# Reading a minibinder's interface with a tyrosine phosphatase

The target is a protein-tyrosine-phosphatase from Fastidiosibacteraceae.

Target sequence: MVVIKHMKKIKVMFVCMGNICRSPTAHGILRKLVAEAYLETCFEIESSGTHSAQWHKGDASDPRTIATALKYDCDIRDLRSRQLVAEDFEHYDYLIAMDDKNLKDMQMIAPNSDMQKVTKLLQYAPILAINNVPDPYYNDGFDQVYLMIDTACRHLLETLKTELKQK

Starting minibinder, 77 residues: MRESRRFANGNLAAEAFLFQRPDDPDAYVHIVLVRVTERDGKRRRQYIVLDHRRDPDTGELTPVSMFAVKTIEEPLQ

The site is mostly helical and includes target residues Y72, I127, L128, Q144, L147, M148, T151, H155 and E158, with D73, A129, I130 and P134 in loops. None of these binders has been made or assayed; structures and binding effects alike are predictions. Each design is compared with the parent, the best design so far, and mutations always refer to the binder.

## I48L

Problem: Binder I48, on strand 4, rests against target L147 and M148. Is the I48L design at least as good as its parent?

Solution: Yes, it is predicted to surpass it and becomes the parent. Leucine keeps the same partners, while binder H30 and F67 gain target L128 and some contacts elsewhere lapse. Moving the side-chain branch outward may let the sheet settle better.

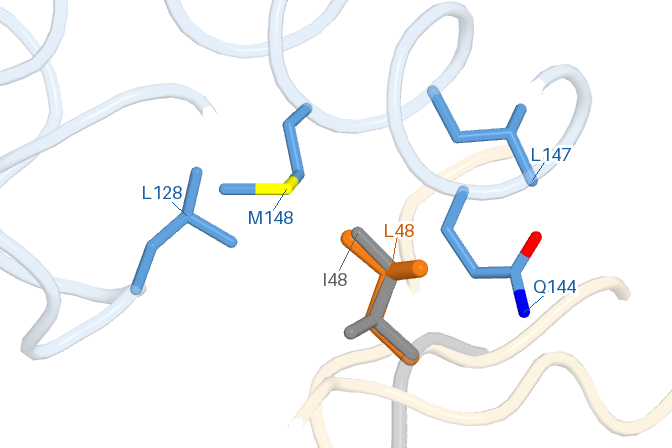
I48L near target L128, Q144, L147 and M148, with the old side chain gray, the new one orange and target residues blue. Here and below, any dashes link polar atoms that lie close in one sampled model; the text counts only contacts that most of the models share.

## F7D+A13L

Problem: Binder loop residue F7 touches target T151 and H155; A13, on strand 2, has no steady partner. Could F7D+A13L boost binding?

Solution: Yes, predicted binding improves, and both mutations carry forward. L13 reaches target R154 and H155. D7 sits against the like-charged target E158, which gains a hydrogen bond to the binder's A8 backbone. These gains may outweigh the repulsion, but neither mutation can be credited alone.

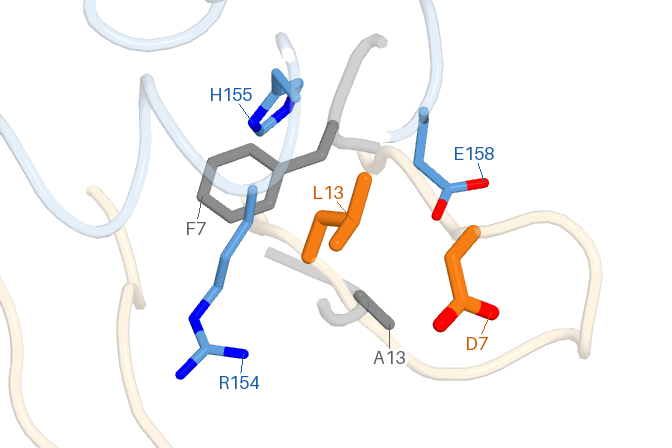
F7D+A13L near target R154, H155 and E158, with the old binder overlaid on the new pose.

## V34L

Problem: Binder V34, on strand 3, nestles against target L147 and T151. Would V34L disrupt binding?

Solution: Yes, severely in the prediction. Leucine keeps both partners, but binder L48 loses target L147 and M148, and binder R35 leaves L147 and nears the like-charged target R154. The longer side chain probably props the surfaces apart.

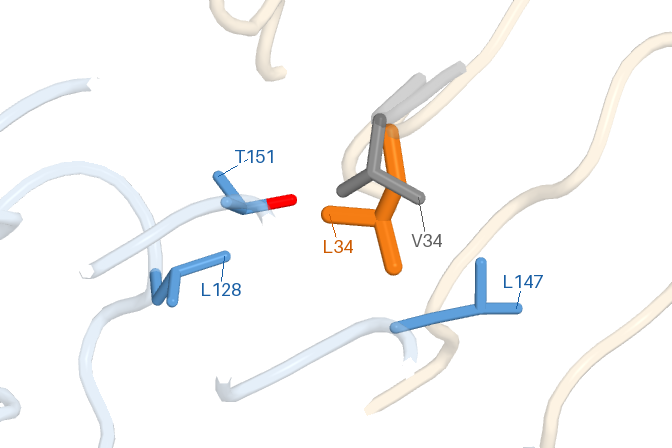
V34L beside target L128, L147 and T151.

## R39T

Problem: Binder R39, on strand 3, forms a salt bridge with target D73. Does R39T raise, lower or preserve binding?

Solution: It preserves predicted binding, and the parent stays. Threonine makes no lasting contact, so the bridge seems to contribute little, perhaps because water competes for both charges.

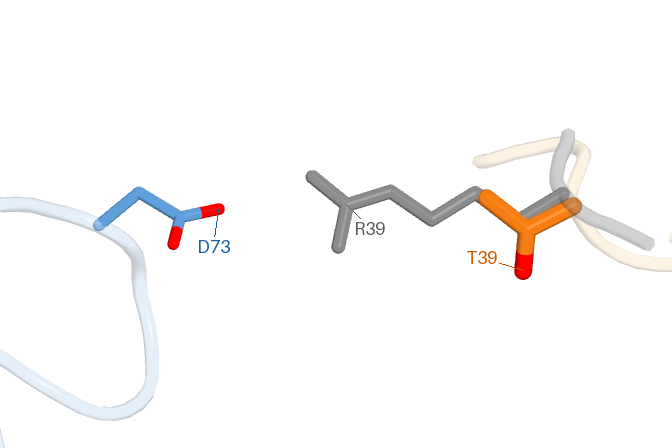
R39T beside target D73.

## E3I

Problem: Binder E3, on strand 1, lies against target I127. Does binding drop with E3I?

Solution: No, computed binding holds steady, and E3 remains. Isoleucine only grazes I127, probably too lightly for its hydrophobicity to help.

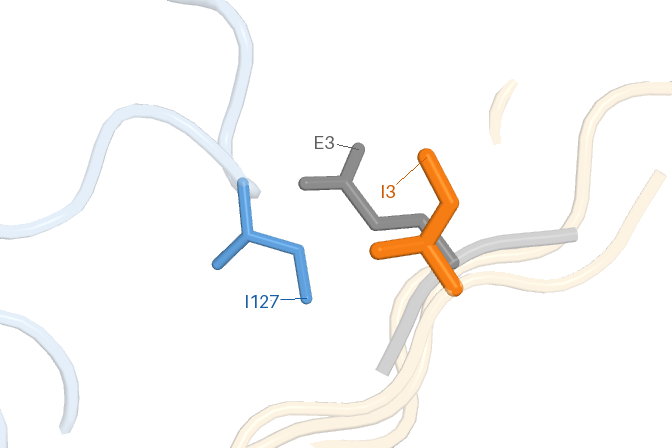
E3I beside target I127.

## L50T

Problem: Binder L50, on strand 4, contacts target I130. Does L50T at least match the parent?

Solution: Yes, it is predicted to bind better and becomes the parent. Threonine has no steady target partner, so the contacts do not explain the gain. Its preference for β-strands may play a part.

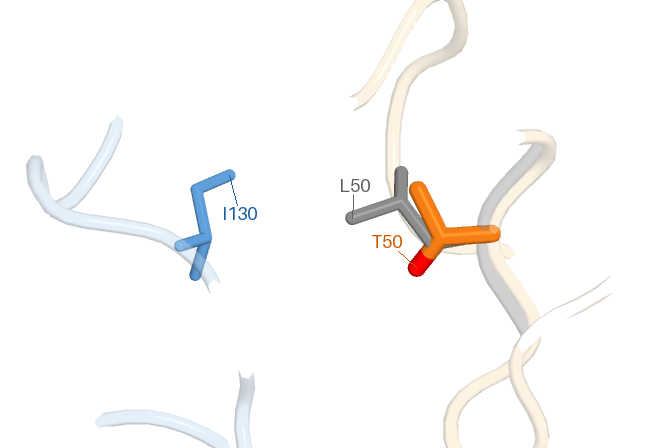
L50T beside target I130.

## A14P+V69I

Problem: Binder A14, on strand 2, touches target I127; V69, on strand 6, meets target D143, Q144 and L147. Could A14P+V69I strengthen binding?

Solution: No, predicted binding falls sharply. I69 keeps valine's partners, but P14 and binder E3 lose I127, and binder R5 loses target H155. Proline lacks a backbone NH and may distort the strand, though this design cannot separate the two mutations.

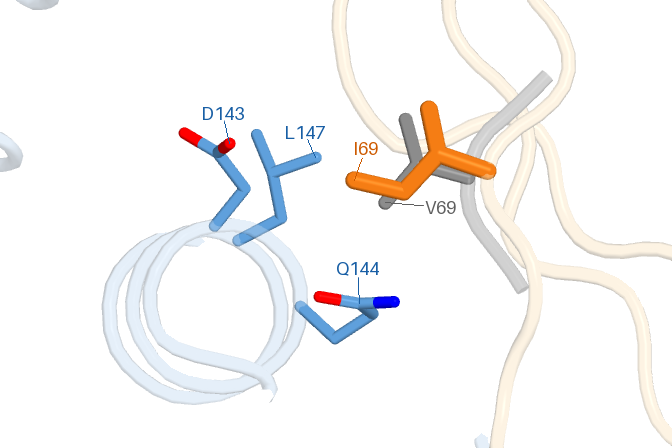
V69I beside target D143, Q144 and L147.

## A14W

Problem: Binder A14 offers target I127 just a methyl group. Would the much larger side chain of A14W disrupt binding?

Solution: Yes, modelled binding weakens. Tryptophan keeps I127 and hydrogen-bonds to target H155, but binder E3 and R5 lose I127 and H155, respectively. Its bulk seems to displace these neighbours.

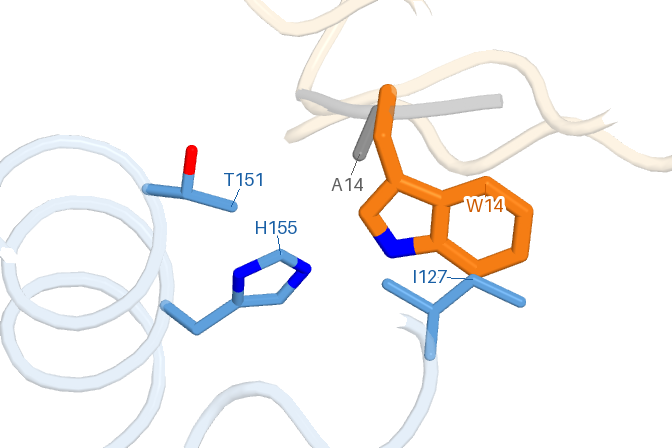
A14W among target I127, T151 and H155.

## R35V

Problem: Binder R35, on strand 3, lies along target Y72 and L147. Does R35V raise binding, lower it or leave it level?

Solution: It greatly lowers predicted binding. Valine holds neither partner, binder Q46 loses its hydrogen bond to Y72, and binder V34 loses L147. Arginine's long side chain probably supports this whole patch.

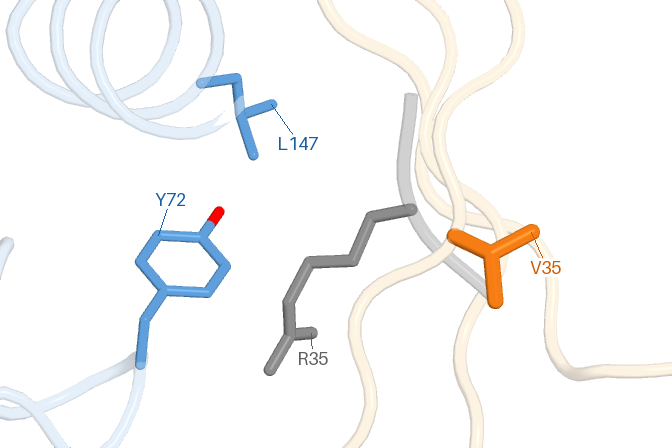
R35V beside target Y72 and L147.

## F67P

Problem: Binder F67, on strand 6, touches target I130, Q144 and M148, and its backbone hydrogen-bonds to Q144. Does binding drop with F67P?

Solution: No, predicted binding climbs, and this design becomes the parent. Proline retains I130, M148 and the hydrogen bond, while binder M66 gains target P134. The ring may hold the backbone in a suitable shape.

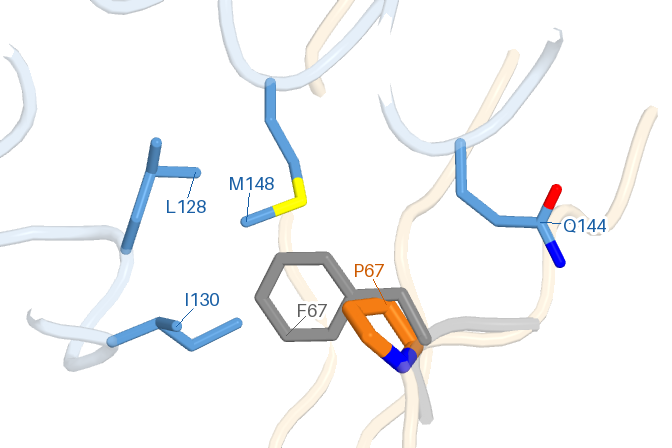
F67P among target L128, I130, Q144 and M148.

## L13Y

Problem: Binder L13, on strand 2, now leans on target H155. Is L13Y at least as good as the parent?

Solution: No, it is predicted to fall far short. Tyrosine keeps H155 and adds target R154 and E158, so the contacts alone do not explain the loss. The large, polar-tipped ring may fit this helix poorly.

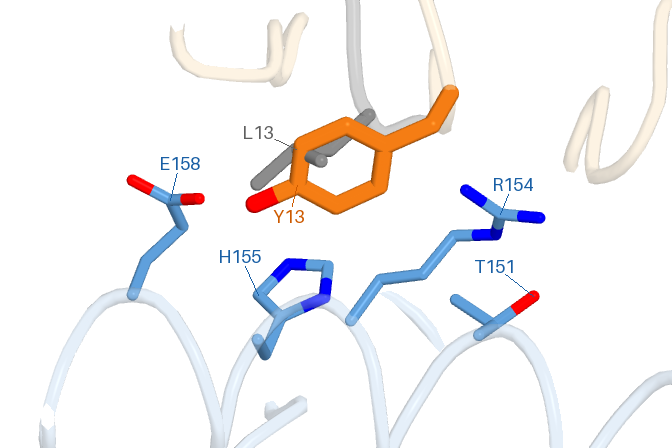
L13Y near target T151, R154, H155 and E158.

## A8F

Problem: Binder loop residue A8 hydrogen-bonds to target E158 through its backbone. Could A8F boost binding?

Solution: No, binding is expected to stay level, and alanine remains. The backbone bond survives, and the ring's new contact with target K161 apparently adds little.

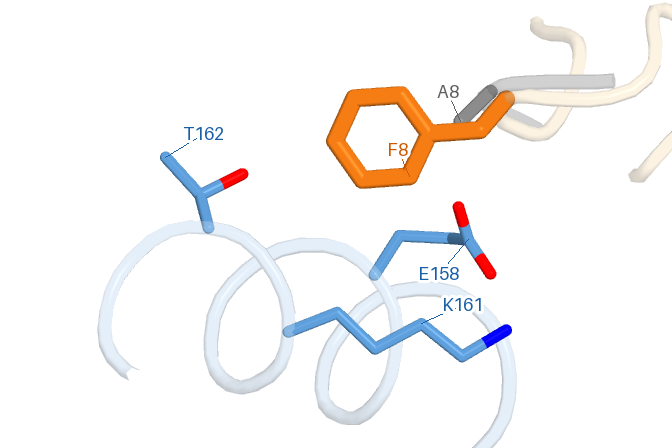
A8F near target E158, K161 and T162.

## A14D

Problem: Binder A14 sits against target I127. Would the carboxylate of A14D disturb binding?

Solution: Yes, predicted binding suffers badly. Aspartate keeps I127 and hydrogen-bonds to target H155, but that probably cannot repay the cost of stripping water from a charge beside a hydrophobic residue.

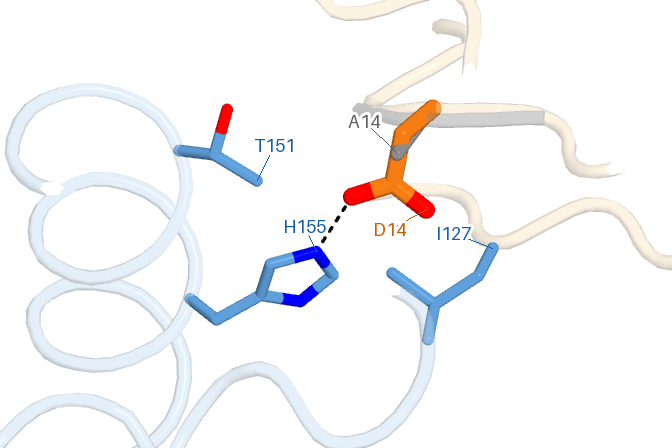
A14D among target I127, T151 and H155.

## E3R

Problem: E3R reverses the charge of binder E3, which contacts target I127. Does this raise, lower or preserve binding?

Solution: Computed binding is preserved, and the parent stays. Arginine merely brushes I127. With acidic, hydrophobic and basic residues faring alike, this position looks peripheral.

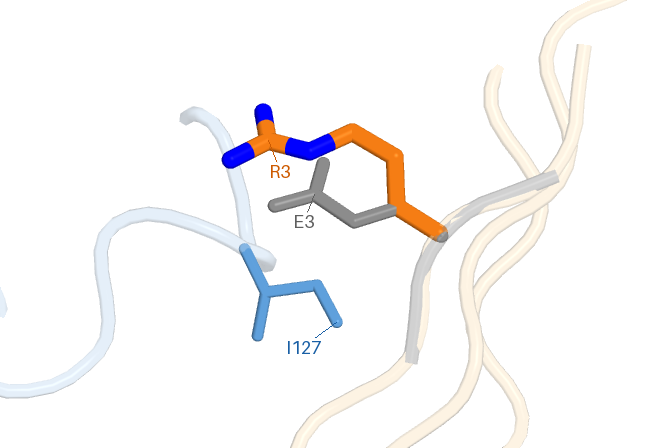
E3R beside target I127.

## V69T

Problem: Binder V69, on strand 6, meets target D143, Q144 and L147. Does binding fall with V69T?

Solution: No, it holds steady in the prediction, and valine remains. Threonine keeps D143 and Q144 but loses L147, while binder L48 gains Q144. A similar branched shape may be enough here.

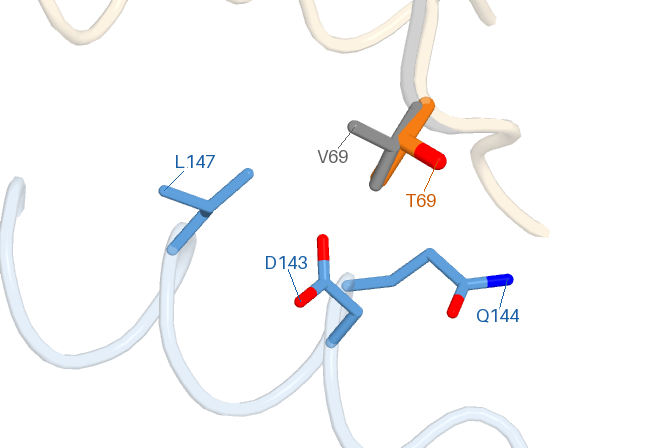
V69T beside target D143, Q144 and L147.

## A14W+V34L

Problem: Binder A14 touches target I127, and binder V34 touches target L147 and T151. Does A14W+V34L at least equal the parent?

Solution: No, predicted binding is far weaker. Both positions keep their partners, but binder E3, R5 and D7 lose contact with target I127, H155 and E158, respectively. Each mutation alone harms an earlier parent, and neither appears to make room for the other.

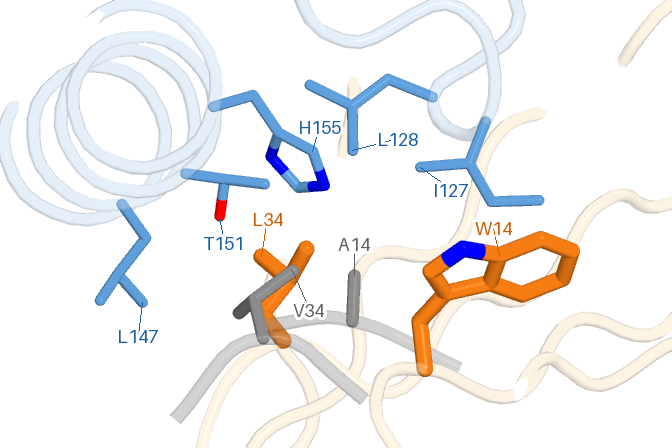
A14W+V34L among target I127, L128, L147, T151 and H155.

## What this target wants

The best design carries F7D+A13L+I48L+L50T+F67P and is predicted to bind far better than the start, with a confidently modelled interface.

Final sequence: MRESRRDANGNLLAEAFLFQRPDDPDAYVHIVLVRVTERDGKRRRQYLVTDHRRDPDTGELTPVSMPAVKTIEEPLQ

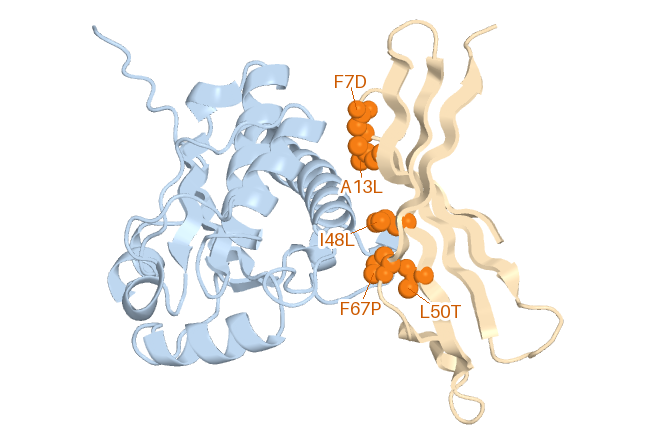
The final complex, with the target pale blue, the binder pale orange and side chains that differ from the start as orange spheres.

The predictions favor a closely fitted sheet over target L147 and M148, with valine at binder position 34, leucine at 48 and proline at 67. The long R35 and hydrogen-bonding Q46 of the binder engage target Y72. Facing target I127 and H155, the predictions prefer small, uncharged alanine at binder position 14 and leucine at 13, whose benefit is seen only together with D7. Threonine is favored over leucine at 50, even without a steady contact.

Binder positions 3, 8 and 39 tolerate the mutations tried, and 69 accepts threonine. The predictions argue against extra bulk at 14 or 34, aspartate at 14, tyrosine at 13 and valine at 35, even when the replacement adds contacts.